Side-chain changes in a minibinder against an Atribacteria YbhB/YbcL protein

The target was the YbhB/YbcL family Raf kinase inhibitor-like protein from Atribacteria.

Target sequence: MTQMSPFQLQSSSFKNHGTMPIVNTVKGKSLSLPLTWKGSPENTKSFALICIDLNSPLKLITHWIIYNIPANYNELPEGIPVQSFLTDGICQGRNWKREPGYTGPNPPFGKHSYLFKLFALDILIEKDEKMTRKKLLQRMKNHILAETELIGSYPGNPQA

Starting minibinder sequence: MDYEDLPPRERFEVFVKYARHYFDKDSADFAREAWENFREASPELSEEELDELRRRYERALGI

Computed backbone of the complex, before any changes:
Amino acid sequence: MTQMSPFQLQSSSFKNHGTMPIVNTVKGKSLSLPLTWKGSPENTKSFALICIDLNSPLKLITHWIIYNIPANYNELPEGIPVQSFLTDGICQGRNWKREPGYTGPNPPFGKHSYLFKLFALDILIEKDEKMTRKKLLQRMKNHILAETELIGSYPGNPQA
Amino acid sequence: MDYEDLPPRERFEVFVKYARHYFDKDSADFAREAWENFREASPELSEEELDELRRRYERALGI
């Protein structure tokens, strides 16, 4: 058997469940992570990715929303610009700071896990300068062909 | 002890510390959404207790 789960997300910066580099956190430069993926379904029209804090008691701490990534993409470089609309039709939604794009981990207490979930979609999502996680999830409903995830962790004390 | 295992008033103190880390008077809509999540997760608190804690929460955030 040579077939594995076909849709896989990875980062060159850390292994699944590994520690996220400081450059991608508030203690560093808060740059988005480099990501690569493979094995998307043939009928994919676009990708969307959401990054959330799995450990926050607030239940709504979203670190990144990026959508309308073209179907022919299989990667995102480090340091995606923090703006709502990018080249090639790529869009970013609002993070917990109500700003477009990625904002890095800065957990106030303890070690937190951060989920990067990538969705392969059979549609393009209508652009929305005020896109939120809740809106994006609703618009993706019944259009998700496949999903894959990558989990990074980061220490609760940034000075450590 | 995990957050969910704490007594409700201790959970509130942790919850407020997290909210103060992320929110301020300019994030009132997110802060109120977070409050609703806390209230729904705290069925053992009376309406009077919840109203007291909501006021403390809003004061702590300046909302």

All structures and binding outcomes described here were computed, and none was measured experimentally.

The first candidate, Tyr22Asn/Phe30Tyr, was predicted to be harmful relative to the starting design. In the binder's first helix, Tyr22 had rested against target Leu58, Ile61, Trp96 and Pro108, while Phe30 in the second helix had met target Leu60. A small polar asparagine probably suited that hydrophobic patch poorly, although no reliable complex was modelled.

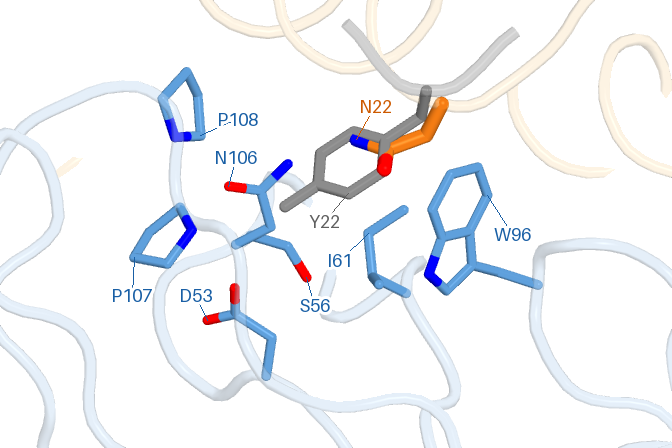
Tyr22Asn near target Ile61, Trp96 and Pro108, with the old side chain gray, the new one orange and target residues blue. In every panel, a dashed line is a polar contact in that particular model; the text counts only contacts that most of the models share.

With Tyr3Leu/His21Gln, predicted affinity decreased sharply. Tyr3, in the binder's opening loop, had lain against target Pro57, and His21 in the first helix had touched target Pro108 and hydrogen-bonded to the Asn106 backbone. Both changes removed a ring from beside a proline, but the uncertain pose left the cause open.

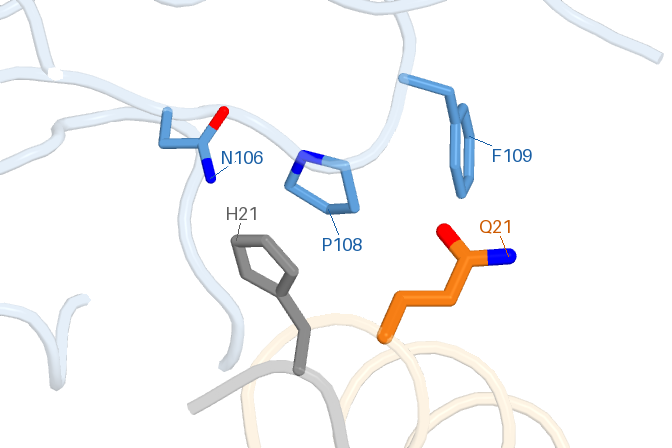
His21Gln beside target Asn106, Pro108 and Phe109.

Computed binding went down for His21Thr/Asp26Thr/Ser27Gln. Threonine may have been too short to reproduce the His21 hydrogen bond. In the binder's adjoining loop, the Asp26 backbone had bonded to target Arg98 and Ser27 had grazed it. What remained of these contacts could not be modelled dependably.

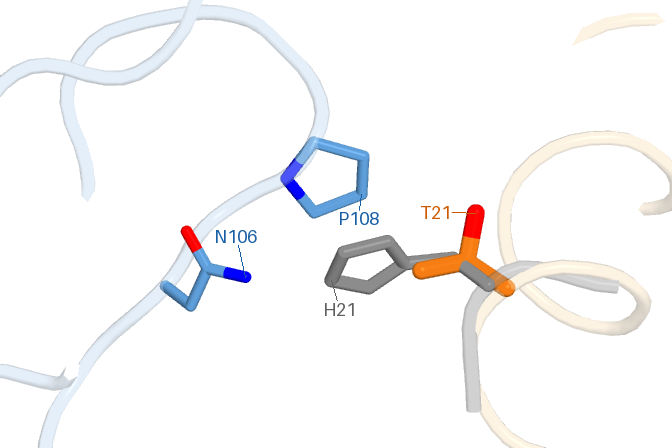
His21Thr beside target Asn106 and Pro108.

Phe30Leu/Trp35Phe increased predicted affinity and replaced the starting design as the current lead. Position 30 exchanged contact with target Leu60 for contact with Arg98, whose aliphatic stem can accommodate a leucine. Binder Asp29 gained a salt bridge to Arg98, and binder Phe15 reached target Pro57. Position 35, also in the second helix, made no lasting contact in either form, but its contribution was not isolated.

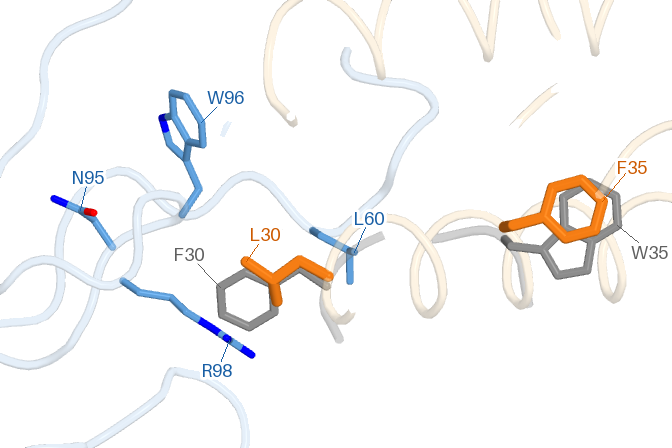
Phe30Leu/Trp35Phe with target Leu60, Trp96 and Arg98.

Glu4Pro/His21Asp/Leu30Phe was predicted to be very harmful. Proline could not keep the salt bridge from the binder's loop residue Glu4 to target Lys59, aspartate put a charge where His21 had met target Asn106 and Pro108, and Leu30 reverted to the bulkier ring. Any of these might have mattered, and the pose was unresolved.

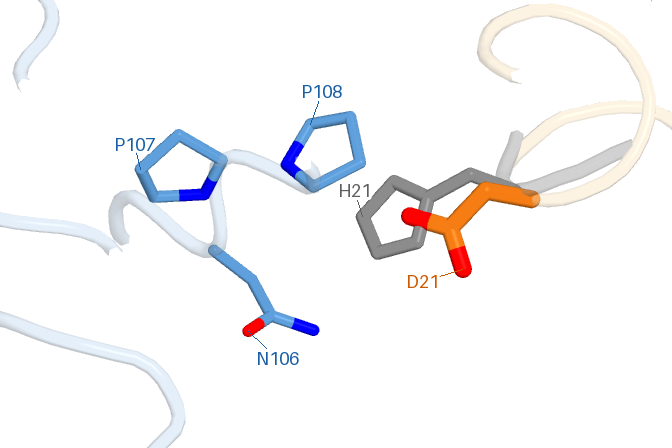
His21Asp, laid onto the earlier design's pose, near target Asn106, Pro107 and Pro108.

For His21Phe/Phe23Met, predicted affinity decreased. Phenylalanine kept a ring at position 21 but lost the hydrogen bond to target Asn106, suggesting that a ring alone was insufficient. Met23 only brushed target Leu58, which the binder's loop residue Phe23 had pressed against. Binder Asp29 and Leu30 also lost their hold on target Arg98, although Ser27 gained a hydrogen bond to it.

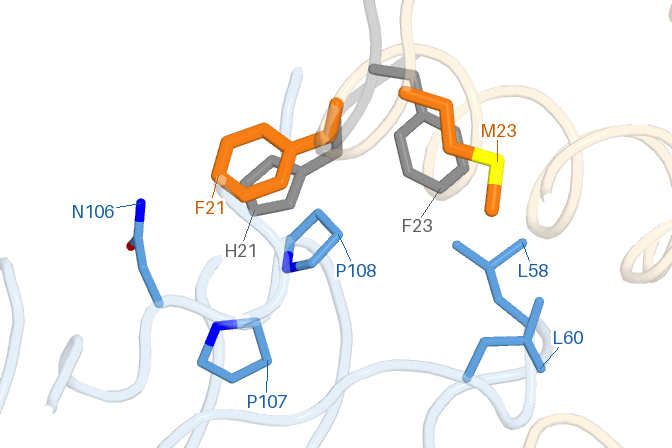
His21Phe/Phe23Met with target Leu58, Leu60, Asn106 and Pro108.

Tyr22Ile/Asp29His sent computed binding steeply down, leaving no trustworthy pose. Isoleucine was hydrophobic but probably lacked the reach of Tyr22 across target Ile61, Trp96 and Pro108. Histidine also removed the negative charge that had paired with target Arg98.

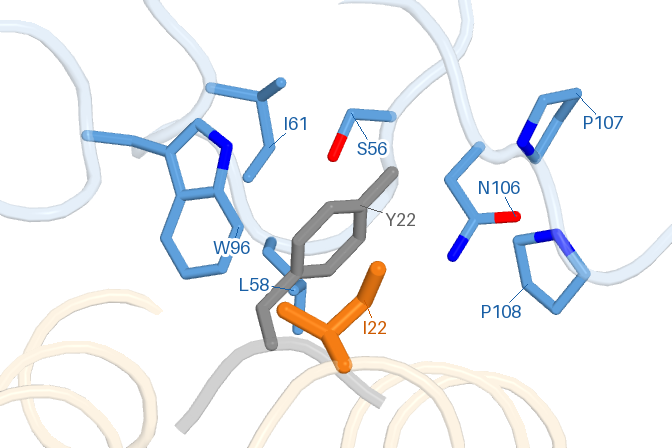
Tyr22Ile near target Leu58, Ile61, Trp96 and Pro108.

Glu13Asp/Glu48Ala was predicted to be helpful and became the current lead. Neither position, in the binder's first and third helices respectively, steadily touched the target before or after. Elsewhere, target Leu58 lost binder Tyr18, Tyr22 and Phe23 but gained Tyr3, while binder Phe15 reached target Leu60 and Leu30 reached Lys97. The contacts did not explain how the changes produced this shift.

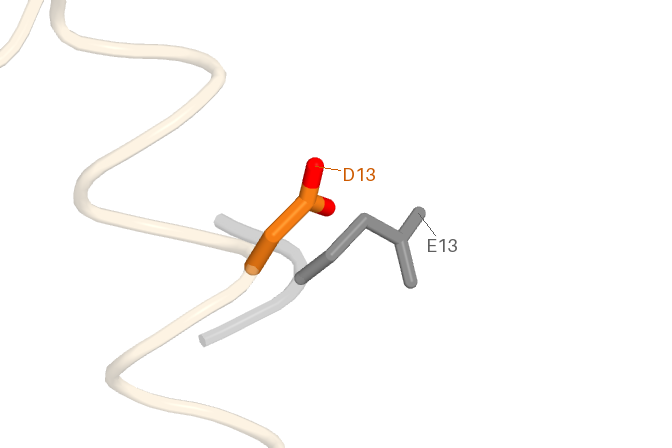
Glu13Asp, with no target residue close enough to be drawn.

Predicted affinity decreased greatly with Tyr18Glu/Asp24Ser. In the binder's first helix, Tyr18 had spanned target Ser56, Pro57, Pro108, Phe109 and His112, hydrogen-bonding to the histidine. Glutamate kept that bond and touched Leu58, but lost close packing with Ser56, Phe109 and His112, so the ring's broad surface appeared to matter. Loop position 24 had no persistent contact in either form.

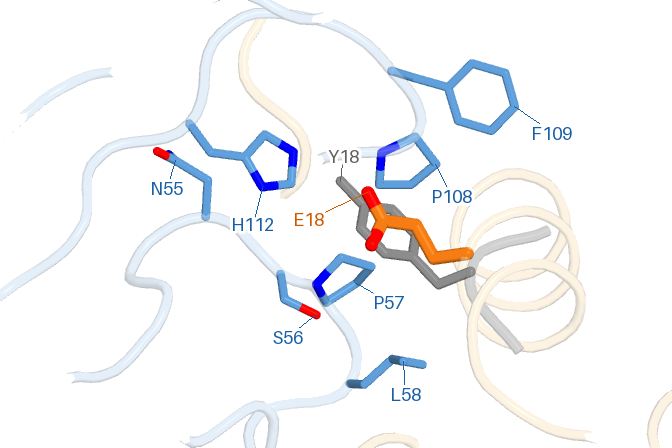
Tyr18Glu among target Ser56, Pro57, Pro108, Phe109 and His112.

Tyr18Glu/Ala28Pro/Arg54Glu was predicted to be strongly harmful. Here Glu18 retained target Phe109 but lost Ser56 and His112, including the hydrogen bond, and binder Phe23 left target Trp96. Positions 28 and 54 had no stable target contacts, though proline might have disturbed the binder's second helix.

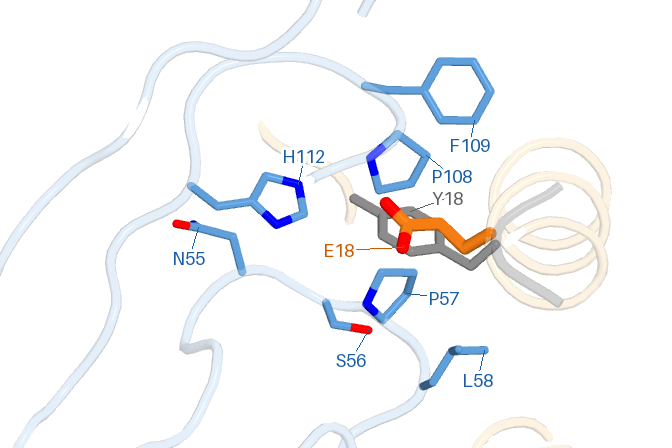
Tyr18Glu near target Pro57, Leu58, Pro108, Phe109 and His112.

Computed binding went far down with Tyr18Gln/Leu30Asn, and the binder could not be placed reliably. Neutral glutamine did not rescue position 18, which suggested that the missing ring mattered beyond charge. However, asparagine also replaced the hydrophobic side chain that had leaned on target Lys97 and Arg98.

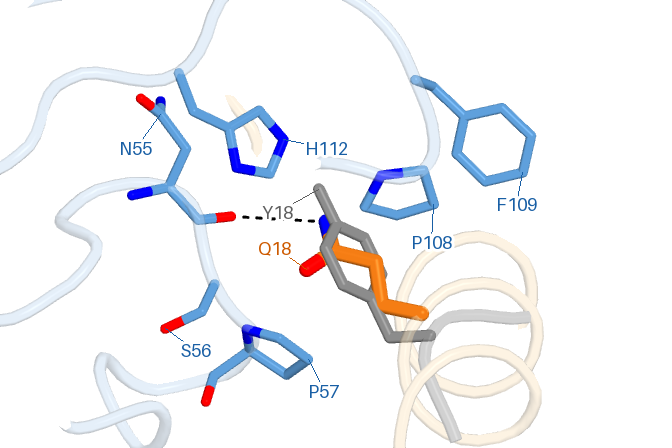
Tyr18Gln near target Pro57, Pro108, Phe109 and His112.

Tyr18Lys/Tyr22Trp/Glu33Ile caused a large decrease in predicted affinity. Lysine removed the ring at position 18, tryptophan may have crowded target Ile61, Trp96 and Pro108, and isoleucine could not maintain the salt bridge from Glu33, in the second helix, to target Arg98. Without a credible pose, these explanations remained tentative.

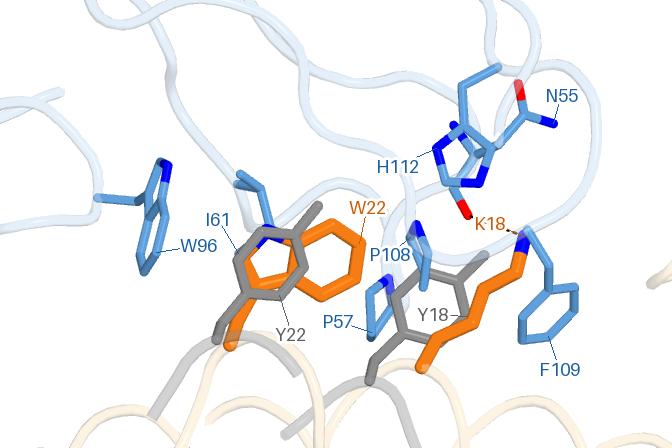
Tyr22Trp/Tyr18Lys with target Pro57, Ile61, Trp96, Pro108 and His112.

Lys17Ala/Tyr18Glu was predicted to be severely harmful. Alanine preserved the first-helix contact that Lys17 had made with target Phe109, whereas Glu18 again lost target Ser56 and His112. As in the other Tyr18Glu candidates, binder Tyr22 and Phe23 returned to target Leu58, pointing to the shared change as the likely cause.

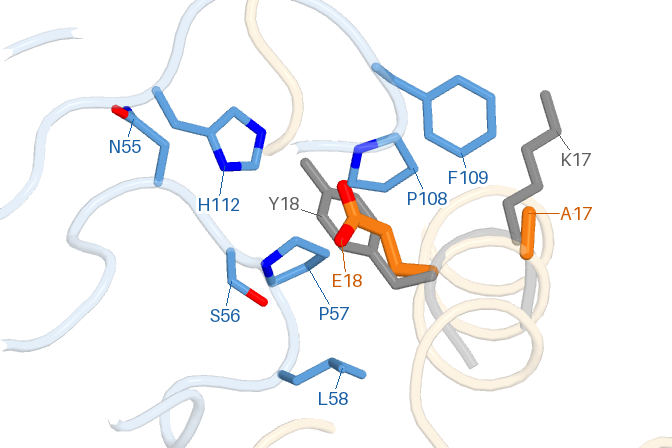
Tyr18Glu/Lys17Ala near target Pro57, Pro108, Phe109 and His112.

Computed binding went up with Lys17Val/Ser27Met/Ser42Thr, which became the current lead. Valine kept the contact with target Phe109, plausibly offering its ring a better nonpolar partner than lysine. Met27 lightly touched target Trp96, where serine had made no steady contact, and loop position 42 stayed off the interface. Binder Tyr22 also gained a hydrogen bond to the target's Asn106 backbone. No single change could be credited.

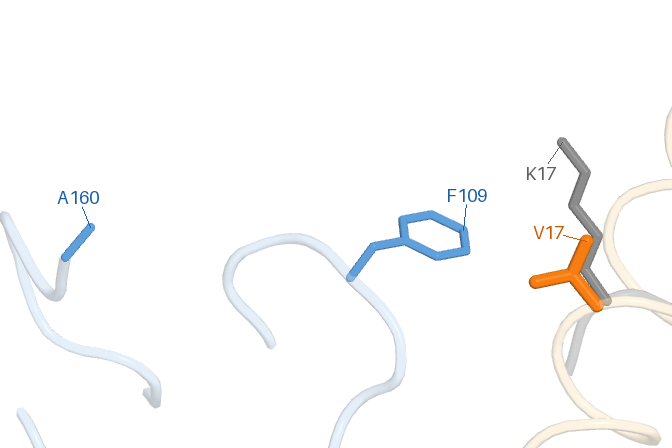
Lys17Val with target Phe109 and Ala160.

Glu4Leu/Met27Leu decreased predicted affinity. Leu4 gave up the salt bridge to target Lys59 for a glancing contact with Leu58, while Leu27 skimmed target Trp96 much as methionine had. The lost charge pair was the likelier explanation.

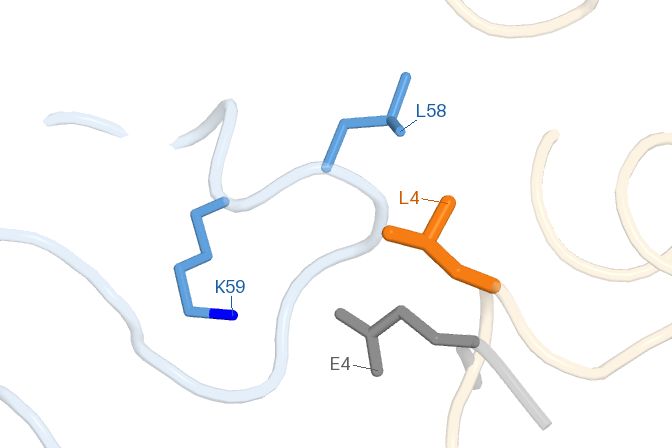
Glu4Leu beside target Leu58 and Lys59.

Asp29Asn/Leu30Val/Phe38Tyr, all in the binder's second helix, was predicted to be highly harmful. The shorter valine lost target Lys97 and Arg98 and only grazed Leu60. Asn29 and Tyr38 lost their predecessors' faint contacts with target Arg98 and Leu58, respectively. Binder Tyr3, Phe15 and Tyr18 also changed partners, suggesting that the disturbance spread across the interface.

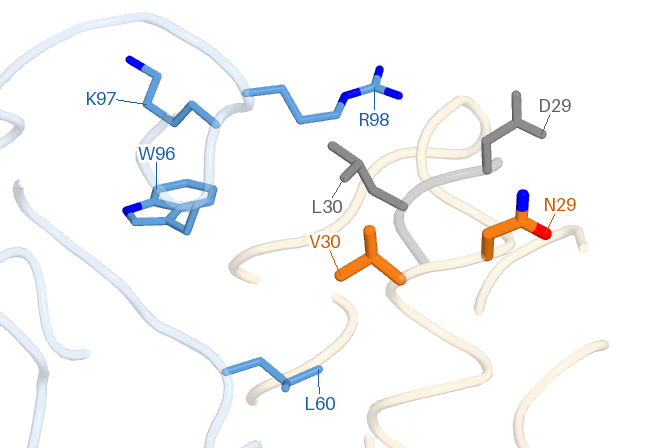
Leu30Val/Asp29Asn near target Leu60, Trp96, Lys97 and Arg98.

The best design overall therefore carried Glu13Asp/Lys17Val/Ser27Met/Phe30Leu/Trp35Phe/Ser42Thr/Glu48Ala. Its predicted affinity was far greater than that of the starting design, and its interface was modelled with confidence.

Final minibinder sequence: MDYEDLPPRERFDVFVVYARHYFDKDMADLAREAFENFREATPELSEAELDELRRRYERALGI

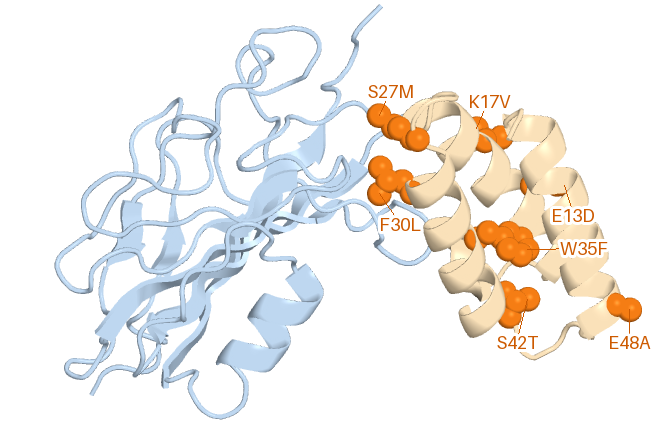
The whole final complex, with the target pale blue, the binder pale orange and side chains that differ from the start as orange spheres.

The predictions favored a binder that covered the target's loops with rings able to form hydrogen bonds. Tyr18 bridged target Pro57, Pro108 and Phe109 and bonded to His112. His21 and Tyr22 both bonded to the target's Asn106 backbone, with His21 against Pro107 and Pro108, and Tyr22 against Ile61, Trp96 and Pro108. Around this core, the best design placed aromatic Tyr3 and Phe15 along target Pro57, Leu58 and Leu60, Phe23 on Trp96, a small hydrophobic residue at position 17 on Phe109, and Leu30 along Lys97 and Arg98. Acidic residues at binder positions 4 and 33 paired with target Lys59 and Arg98.

Because changes always came in groups, these preferences remained inferences. The predictions argued most consistently against charged or polar chains in place of Tyr18 and against replacing His21 or Tyr22. More tentatively, they disfavored shortening Leu30 or removing the acids that paired with the target's basic residues.